# Mutations in a minibinder against UPF0303 protein F2534_15315

The target is the bacterial UPF0303 protein F2534_15315.

Target sequence: MSEQHDIDRDLARIDEQLRRLRFDSFDEQAAWELGCDLRQRALDRHAAVTVEVRLNGATVFLHAMTGTSPANADWARRKRNVVELLHQPSYAVGLHAHRDGRSILDVMALPHRDHASHGGSFPIQVHGVGCVGAVTVSGLPQRVDHSLVVEALAARLGIPLGEVALD

Starting binder sequence: MYAFIAKVFLDQAEQYKRRIREGSDPADAQRKLEEVQGHMAFLVGLYNSDPDVGELSARDRRDHKRYVRQFADAVNS

Here is the predicted structure of the unmutated complex.
């Protein structure tokens, strides 16, 4: 299968993720629970990641697991900055850039020091409100970072993972 | 590219306008709407000055012209 077909397949699945992965409400307690869930999922996989949850422009959860470095937190910040601007998963932003052969960061004149279009950050969406924040994982290959976030969101929303997962 | 970014900002603007109409934290929604309108204006400027825009397909150019008109409508309504 061509690289373009693989990109289009992932983008189609992400469209489904964006359609389905929406909360009725989301507050600091929900952010705590989501962050702890992600930490546990990483532990279960014997992976070390940094987890961040943003709500209304504030960091309301940040945990750097043993074995991570300050670079992981910097990647998390840069990925979430893309989501907070575009309300799109950072993986999708990167896929659009790759498919089109032009960096969205370059087109939008966004400083690369403060933005990253690599997978691992996903908008926290609330029905009737829109994007209220971002949940981010940094420490695994970008498609895996993205998928870990989706896995936790689906579980918390009671959505069967197979209905929204990437292939 | 421009069509994807344009759709992102149009969707955001519609969400904020809905919150304003419904009285759901309308001061915050108004502030965010103005920020998005700034992003829209910036994107239009980038498109109009992009030296590579002539390499876009006819479909991509039609899509972007549609989104630029939708931006203008969203700002003025």
């Amino acid at each position: 299968m061509s690289e373009q077909h693989d990109i289009d397949r992932d983008l189609a699945r992400i469209d489904e993720q964006l359609r389905r992965l929406r909360f009725d409400s989301f507050d600091e307690q929900a952010a705590w629970e989501l962050g702890c869930d992600l930490r546990q999922r990483a532990l279960d996989r014997h992976a070390a990641v940094t987890v961040e949850v943003r709500l209304n422009g504030a960091t309301v959860f940040l945990h750097a697991m043993t074995g991570t470095s300050p670079a992981n937190a910097d990647w998390a910040r840069r990925k979430r900055n893309v989501v907070e601007l575009l309300h799109q998963p950072s993986y999708a932003v990167g896929l659009h850039a790759h498919r089109d052969g032009r960096s969205i960061l370059d087109v939008m004149a966004l400083p690369h020091r403060d933005h990253a279009s690599h997978g691992g950050s996903f908008p926290i969406q609330v029905h009737g409100v829109g994007c209220v924040g971002a949940v981010t994982v940094s420490g695994l290959p970008q498609r895996v970072d993205h998928s870990l976030v989706v896995e936790a969101l689906a579980a918390r929303l009671g959505i069967p993972l197979g209905e929204v997962a990437l292939d | 590219m421009y069509a994807f970014i344009a759709k992102v900002f149009l969707d955001q603007a519609e969400q904020y306008k809905r919150r304003i109409r419904e009285g759901s934290d309308p001061a915050d929604a108004q502030r965010k709407l103005e920020e998005v309108q700034g992003h829209m204006a910036f994107l239009v400027g980038l498109y109009n000055s992009d030296p590579d825009v002539g390499e876009l397909s006819a479909r991509d150019r039609r899509d972007h012209k549609r989104y630029v008109r939708q931006f203008a409508d969203a700002v003025n309504s």

All structures and effects on binding described here are computed predictions, not measurements.

Design 1. Glutamine 12 to serine alters a residue in the binder's first helix that hydrogen-bonds to the backbone of target Leu85 and rests against target His87. The predicted verdict is reduced binding, and the starting sequence remains the current lead. No reliable bound arrangement emerges, but serine is probably too short to reach the target backbone.

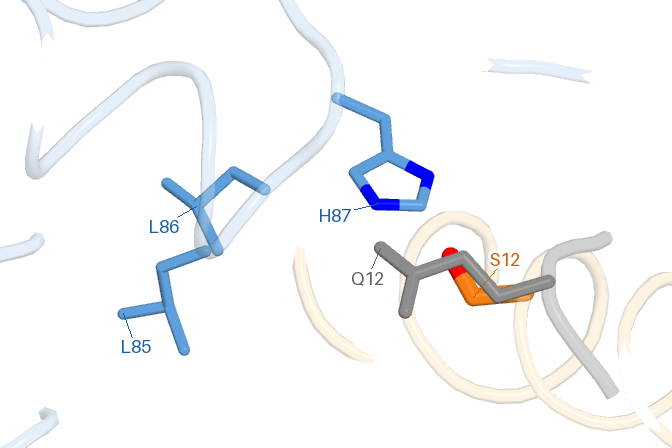
Glutamine 12 to serine, with the old side chain in gray, the new one in orange, and target Leu85, Leu86 and His87 in blue. Here and below, any dashes link polar atoms that lie close in one sampled model; the discussion ignores those that don't recur across predictions.

Design 2. Histidine 39 to arginine changes a second-helix residue that lies against target Leu85. With this mutation, the binder is predicted to be on par with the current lead, which is retained. Arginine also meets Leu85, suggesting that this contact does not need the histidine ring.

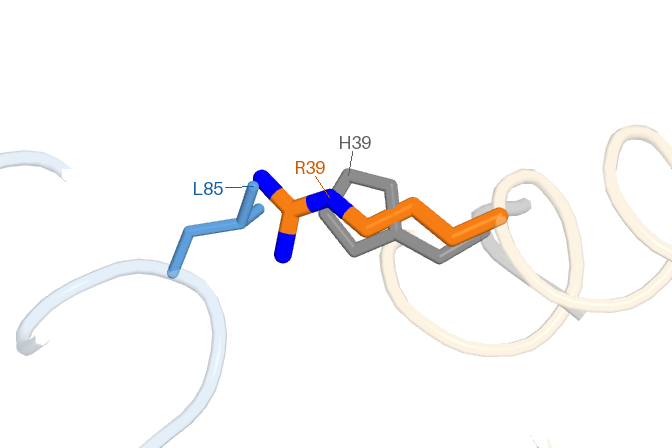
Histidine 39 to arginine, beside target Leu85.

Design 3. Phenylalanine 4 to isoleucine replaces a first-helix ring that touches target Gln88, His96 and Ile104. Under this mutation, predicted affinity goes down. The binder cannot be placed with confidence, so the new contacts are unknown. A smaller, branched side chain may be unable to cover the surface that the flat ring spans.

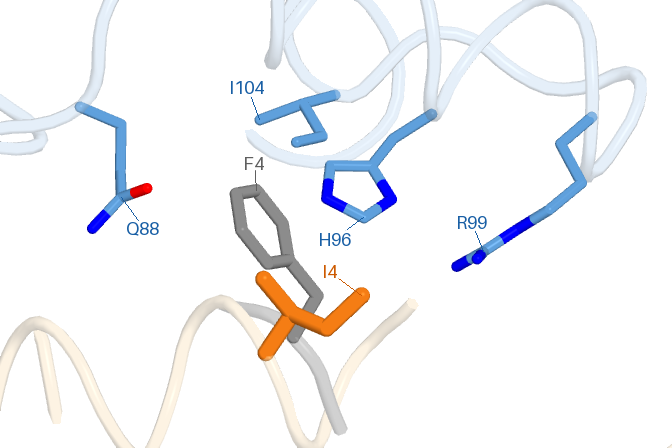
Phenylalanine 4 to isoleucine, with target Gln88, His96, Arg99 and Ile104.

Design 4. Phenylalanine 9 to valine changes a first-helix residue seated against target Leu86 and Met108. One would expect this variant to bind far more weakly than the current lead. Its position on the target is uncertain. Valine is still hydrophobic, so the likely shortcoming is too little bulk and reach to bridge these nonpolar side chains.

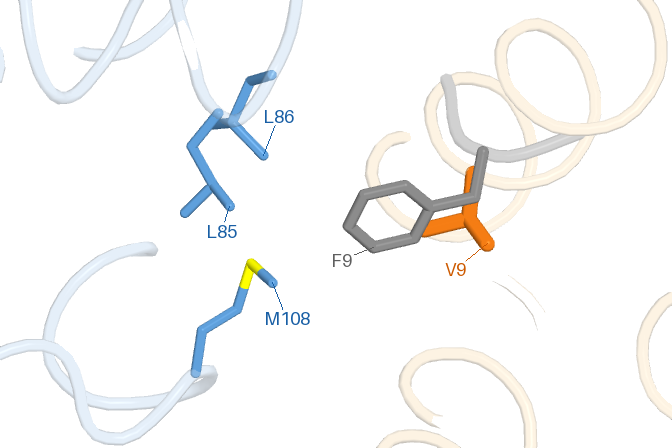
Phenylalanine 9 to valine, with target Leu85, Leu86 and Met108.

Design 5. Glutamine 12 to threonine replaces the amide that bonds to the backbone of target Leu85, alongside target His87. Taken alone, this variant may well bind less tightly than the current lead, according to the prediction. There is no dependable picture of its contacts. Threonine can form hydrogen bonds, but its hydroxyl, like that of serine, presumably sits too close to the binder helix to stand in for glutamine.

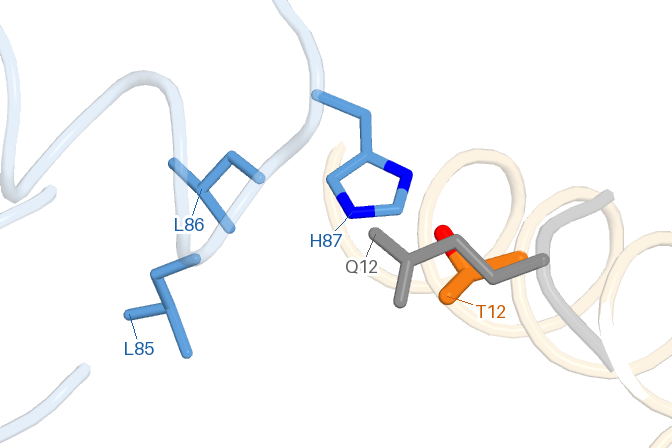
Glutamine 12 to threonine, with target Leu85, Leu86 and His87.

Design 6. Phenylalanine 4 to arginine puts a long, positive side chain where the ring meets target Gln88, His96 and Ile104. The computed verdict is reduced binding. The bound geometry is unresolved, though the result suggests that length cannot substitute for a rigid nonpolar ring. A charged group is also costly to withdraw from water.

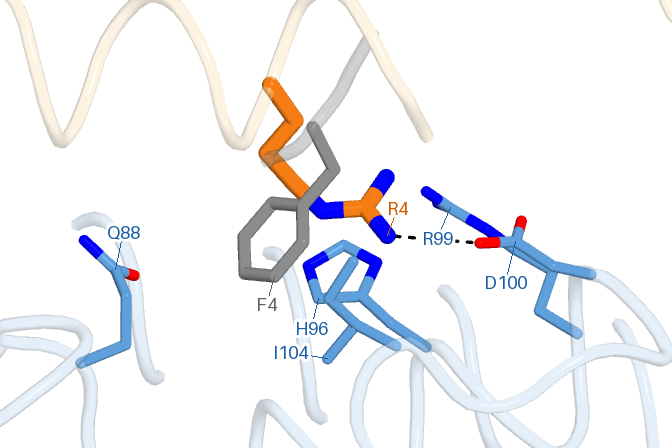
Phenylalanine 4 to arginine, with target Gln88, His96, Arg99, Asp100 and Ile104.

Design 7. Tyrosine 16 to arginine changes a first-helix residue that only grazes target His87. With this mutation, the binder is modelled as roughly equal to the current lead, and tyrosine stays. Arginine makes the same glancing contact. Elsewhere, binder Phe42 reaches target Met108 while binder Met1 leaves target Ala97. Position 16 appears too peripheral for the exchange to matter.

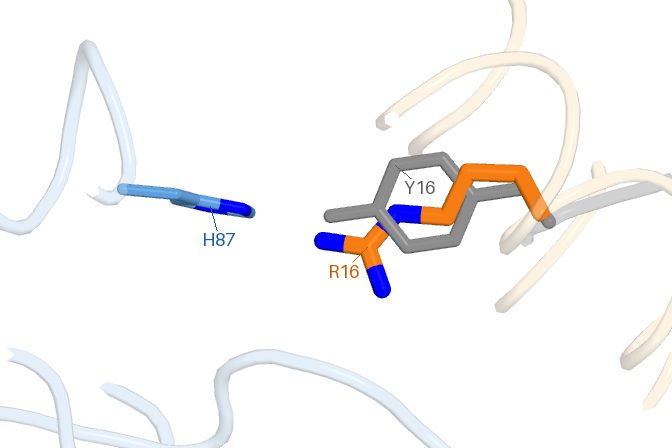
Tyrosine 16 to arginine, near target His87.

Design 8. Histidine 39 to aspartate puts a short acidic side chain in place of the ring lying against target Leu85. Under this mutation, predicted affinity holds steady, and the current lead is unchanged. Aspartate scarcely reaches Leu85. Binder Gln15 gains contact with target Val129, and binder Asp60 comes near the similarly charged target Asp100. Since either charge is tolerated at position 39, its contact probably contributes little.

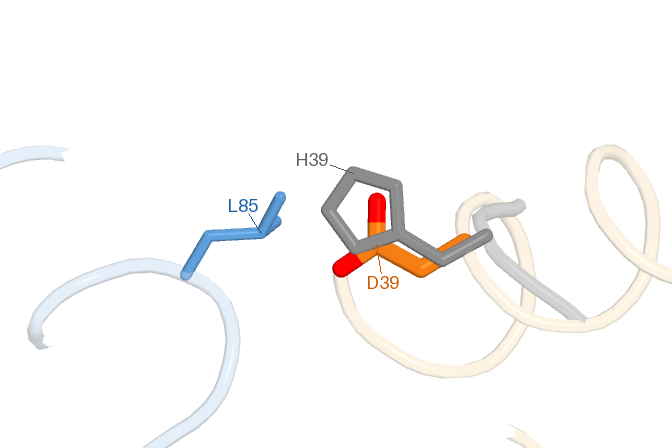
Histidine 39 to aspartate, beside target Leu85.

Design 9. Valine 8 to alanine shortens a first-helix side chain that touches target Leu86 and Gln88. One would expect this variant to bind much more tightly than the current lead, and it becomes the new lead. Alanine keeps the contact with Leu86 and gives up Gln88, while binder Phe42 settles against target Met108. Valine may crowd a spot where the helix passes close to the target. Alanine also favors helix formation more than valine does, and either effect could contribute.

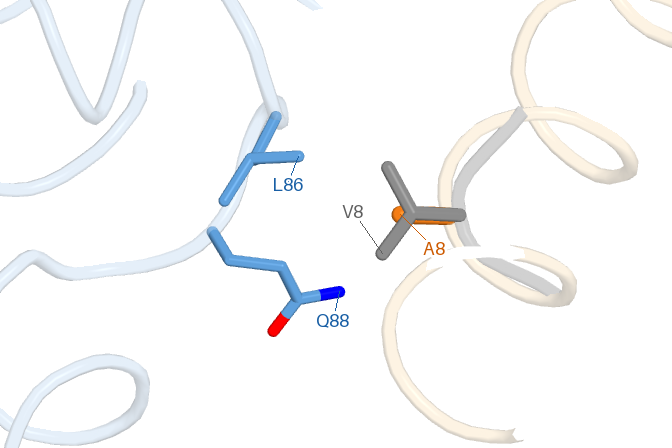
Valine 8 to alanine, with target Leu86 and Gln88.

Design 10. Methionine 1 to threonine is made in the binder that now carries Ala8. The methionine lies against target Asp100, Arg102, Ile104 and Val107, and its backbone hydrogen-bonds to Asp100. Taken alone, the mutation is predicted to give looser binding than the current lead. Threonine keeps the backbone bond, adds a side-chain bond to Asp100 and still touches Ile104 and Val107, but loses the packing against Asp100 and Arg102. Binder Gln15 also gains bonds to the backbone of target Gly128 and Val129. The added hydrogen bonds apparently fail to make up for methionine's long nonpolar chain.

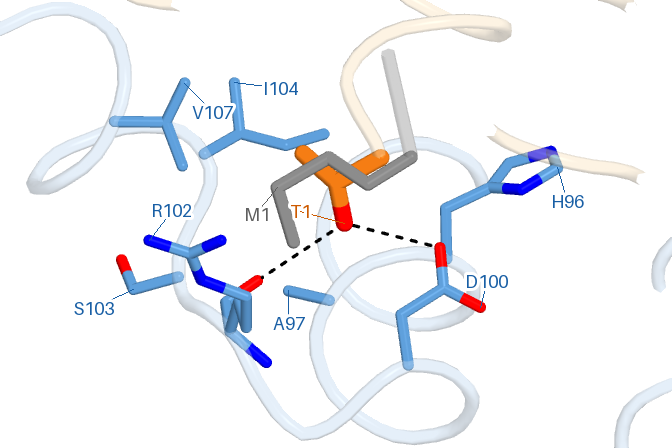
Methionine 1 to threonine, with target residues including Asp100, Arg102, Ile104 and Val107.

Design 11. Leucine 46 to alanine shortens a second-helix side chain that rests on target Met108. The predicted verdict is greatly improved binding, and the current lead now carries both Ala8 and Ala46. The new alanine merely brushes target Val107, but contacts shift elsewhere. Binder Ile5 reaches Val107, and binder Gln15 bonds to the backbone of target Gly128. Binder Met1 trades packing against target Asp100 and Val107 for His96, and binder Phe4 leaves target Ile104. The benefit is probably indirect, with less bulk near Met108 letting the binder seat differently.

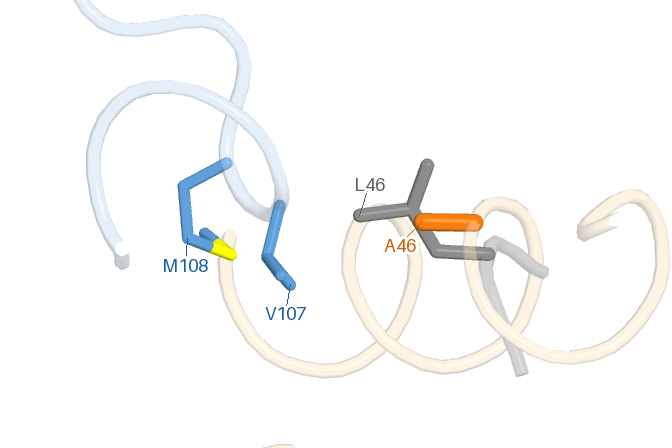
Leucine 46 to alanine, with target Val107 and Met108.

Design 12. Glutamine 12 to leucine replaces a residue that, in the current lead, bonds to the backbone of target Leu85 and Leu86 and touches target His87. With this mutation, the design is predicted to be a poorer binder than the current lead. Leucine keeps the His87 contact, but its side chain cannot hydrogen-bond. Binder Gln15 also loses its hold on target Gly128, Val129 and Gly130, although binder Tyr2 gains target Arg102. Together with serine and threonine, this suggests that position 12 needs both reach and a polar tip.

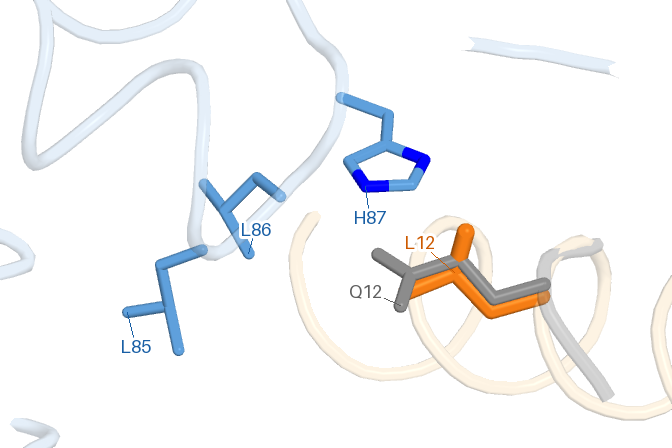
Glutamine 12 to leucine, with target Leu85, Leu86 and His87.

Design 13. Aspartate 52 to glutamate lengthens a binder loop residue whose backbone hydrogen-bonds to target Arg102. Under this mutation, computed affinity holds steady, and aspartate is kept. Glutamate makes the same bond. With the charge preserved and the contact made through the main chain, side-chain length probably matters little.

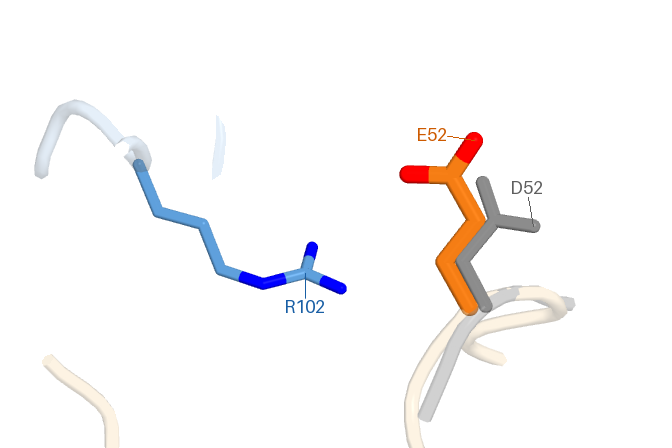
Aspartate 52 to glutamate, beside target Arg102.

Design 14. Methionine 1 to glutamate changes a residue that now lies among target His96, Ala97, Arg102 and Ile104, with its backbone bonded to target Asp100. One would expect this variant to bind more weakly than the current lead. Glutamate keeps that bond, touches Asp100 and Arg102, and bonds to the backbone of Ile104, but no longer packs against His96, Ala97 or Ile104. Its negative charge also sits near that of Asp100, so repulsion may add to the cost of the lost packing.

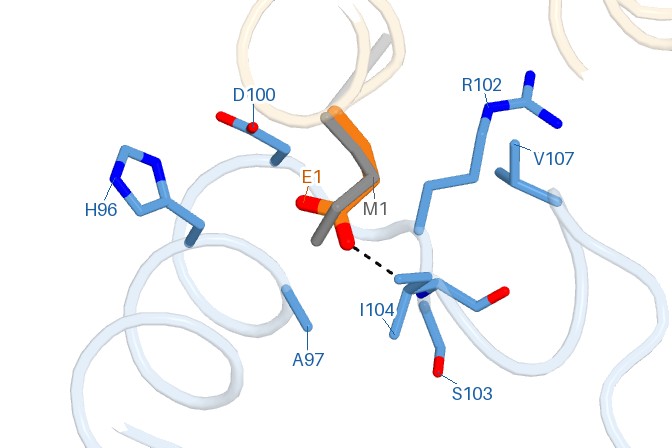
Methionine 1 to glutamate, with target residues including His96, Ala97, Asp100, Arg102 and Ile104.

Design 15. Phenylalanine 42 to methionine replaces a second-helix ring that covers target Met108 and Ala109. Taken alone, this variant is expected to bind about as tightly as the current lead, which stays in place. Methionine retains Met108 and lets go of Ala109. A flexible hydrophobic side chain seems to be enough here.

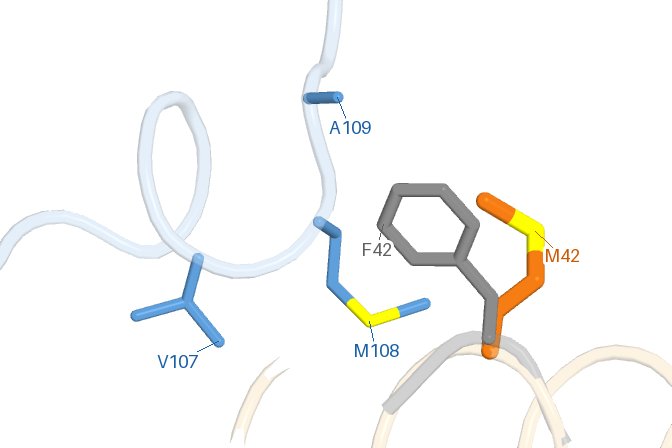
Phenylalanine 42 to methionine, with target Val107, Met108 and Ala109.

Design 16. Phenylalanine 4 to leucine exchanges the ring that now contacts target Gln88, Val93 and His96 for an aliphatic side chain. The modelled verdict is reduced binding. Leucine keeps only His96. Binder Met1, Tyr2 and Ile5 pick up contacts, but binder Gln12 and Gln15 lose their bonds to the backbone of target Leu86 and Gly128, respectively. As with isoleucine and arginine, the likely deficit is the broad aromatic face, which may also help align the rest of the helix.

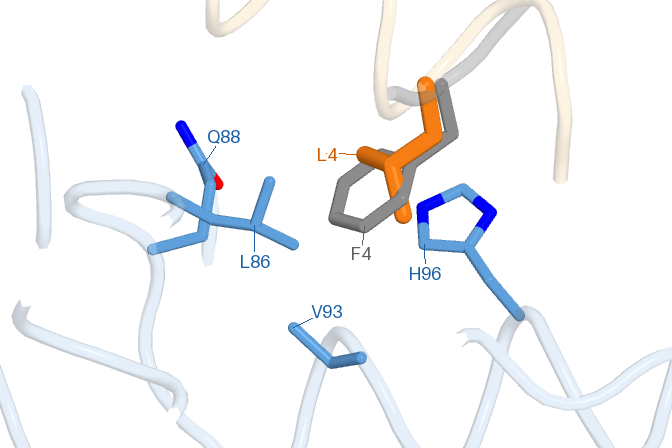
Phenylalanine 4 to leucine, with target Leu86, Gln88, Val93 and His96.

Design 17. Methionine 1 to arginine replaces the side chain lying among target His96, Ala97, Arg102 and Ile104. With this mutation, the design is computed to be a poorer binder than the current lead. Arginine keeps the backbone bond to target Asp100, adds a bond to that residue's backbone, and rests against target Asp100, Arg102 and Val107. It leaves His96, Ala97 and Ile104, however, and brings positive charge close to Arg102. Binder Gln12, Gln15 and Asp52 also lose hydrogen bonds. Lost nonpolar packing and repulsion are plausible causes, as with glutamate.

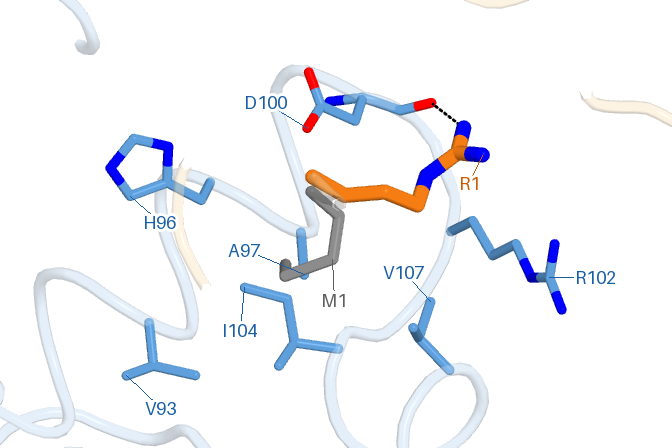
Methionine 1 to arginine, with target residues including His96, Asp100, Arg102, Ile104 and Val107.

The best binder overall is design 11, which combines valine 8 to alanine with leucine 46 to alanine. It is predicted to bind far better than the starting sequence, and its interface is modelled with confidence.

Final binder sequence: MYAFIAKAFLDQAEQYKRRIREGSDPADAQRKLEEVQGHMAFLVGAYNSDPDVGELSARDRRDHKRYVRQFADAVNS

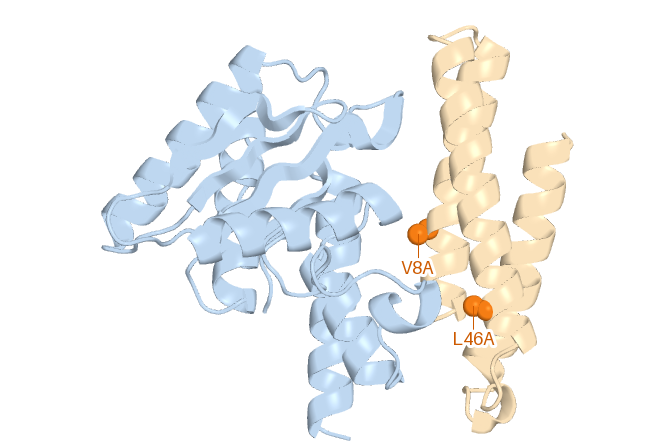
The final complex, with the target in pale blue, the binder in pale orange, and the mutated side chains Ala8 and Ala46 as orange spheres.

Against this target, the predictions favor an interface carried by the binder's N-terminus and first helix. They prefer methionine at position 1, against target His96, Ala97, Arg102 and Ile104. Threonine is disfavored there, as are glutamate and arginine, each of which meets a like charge in target Asp100 or Arg102. They favor an aromatic ring at position 4, over target Gln88, Val93 and His96, and a large hydrophobic side chain such as phenylalanine at position 9, against target Leu85, Leu86 and Met108. Position 12 is best served by glutamine, whose amide reaches the backbone of target Leu85 and Leu86. Shorter or nonpolar replacements are best avoided.

The predictions also favor restraint in size: alanine does far better than valine at binder position 8, facing target Leu86, and than leucine at position 46, near target Val107 and Met108. Binder positions 16, 39, 42 and 52 tolerate the mutations tried without gaining from them. The favored binder thus keeps its large anchors and its backbone-binding glutamine, with small side chains where added bulk seems to hinder the fit.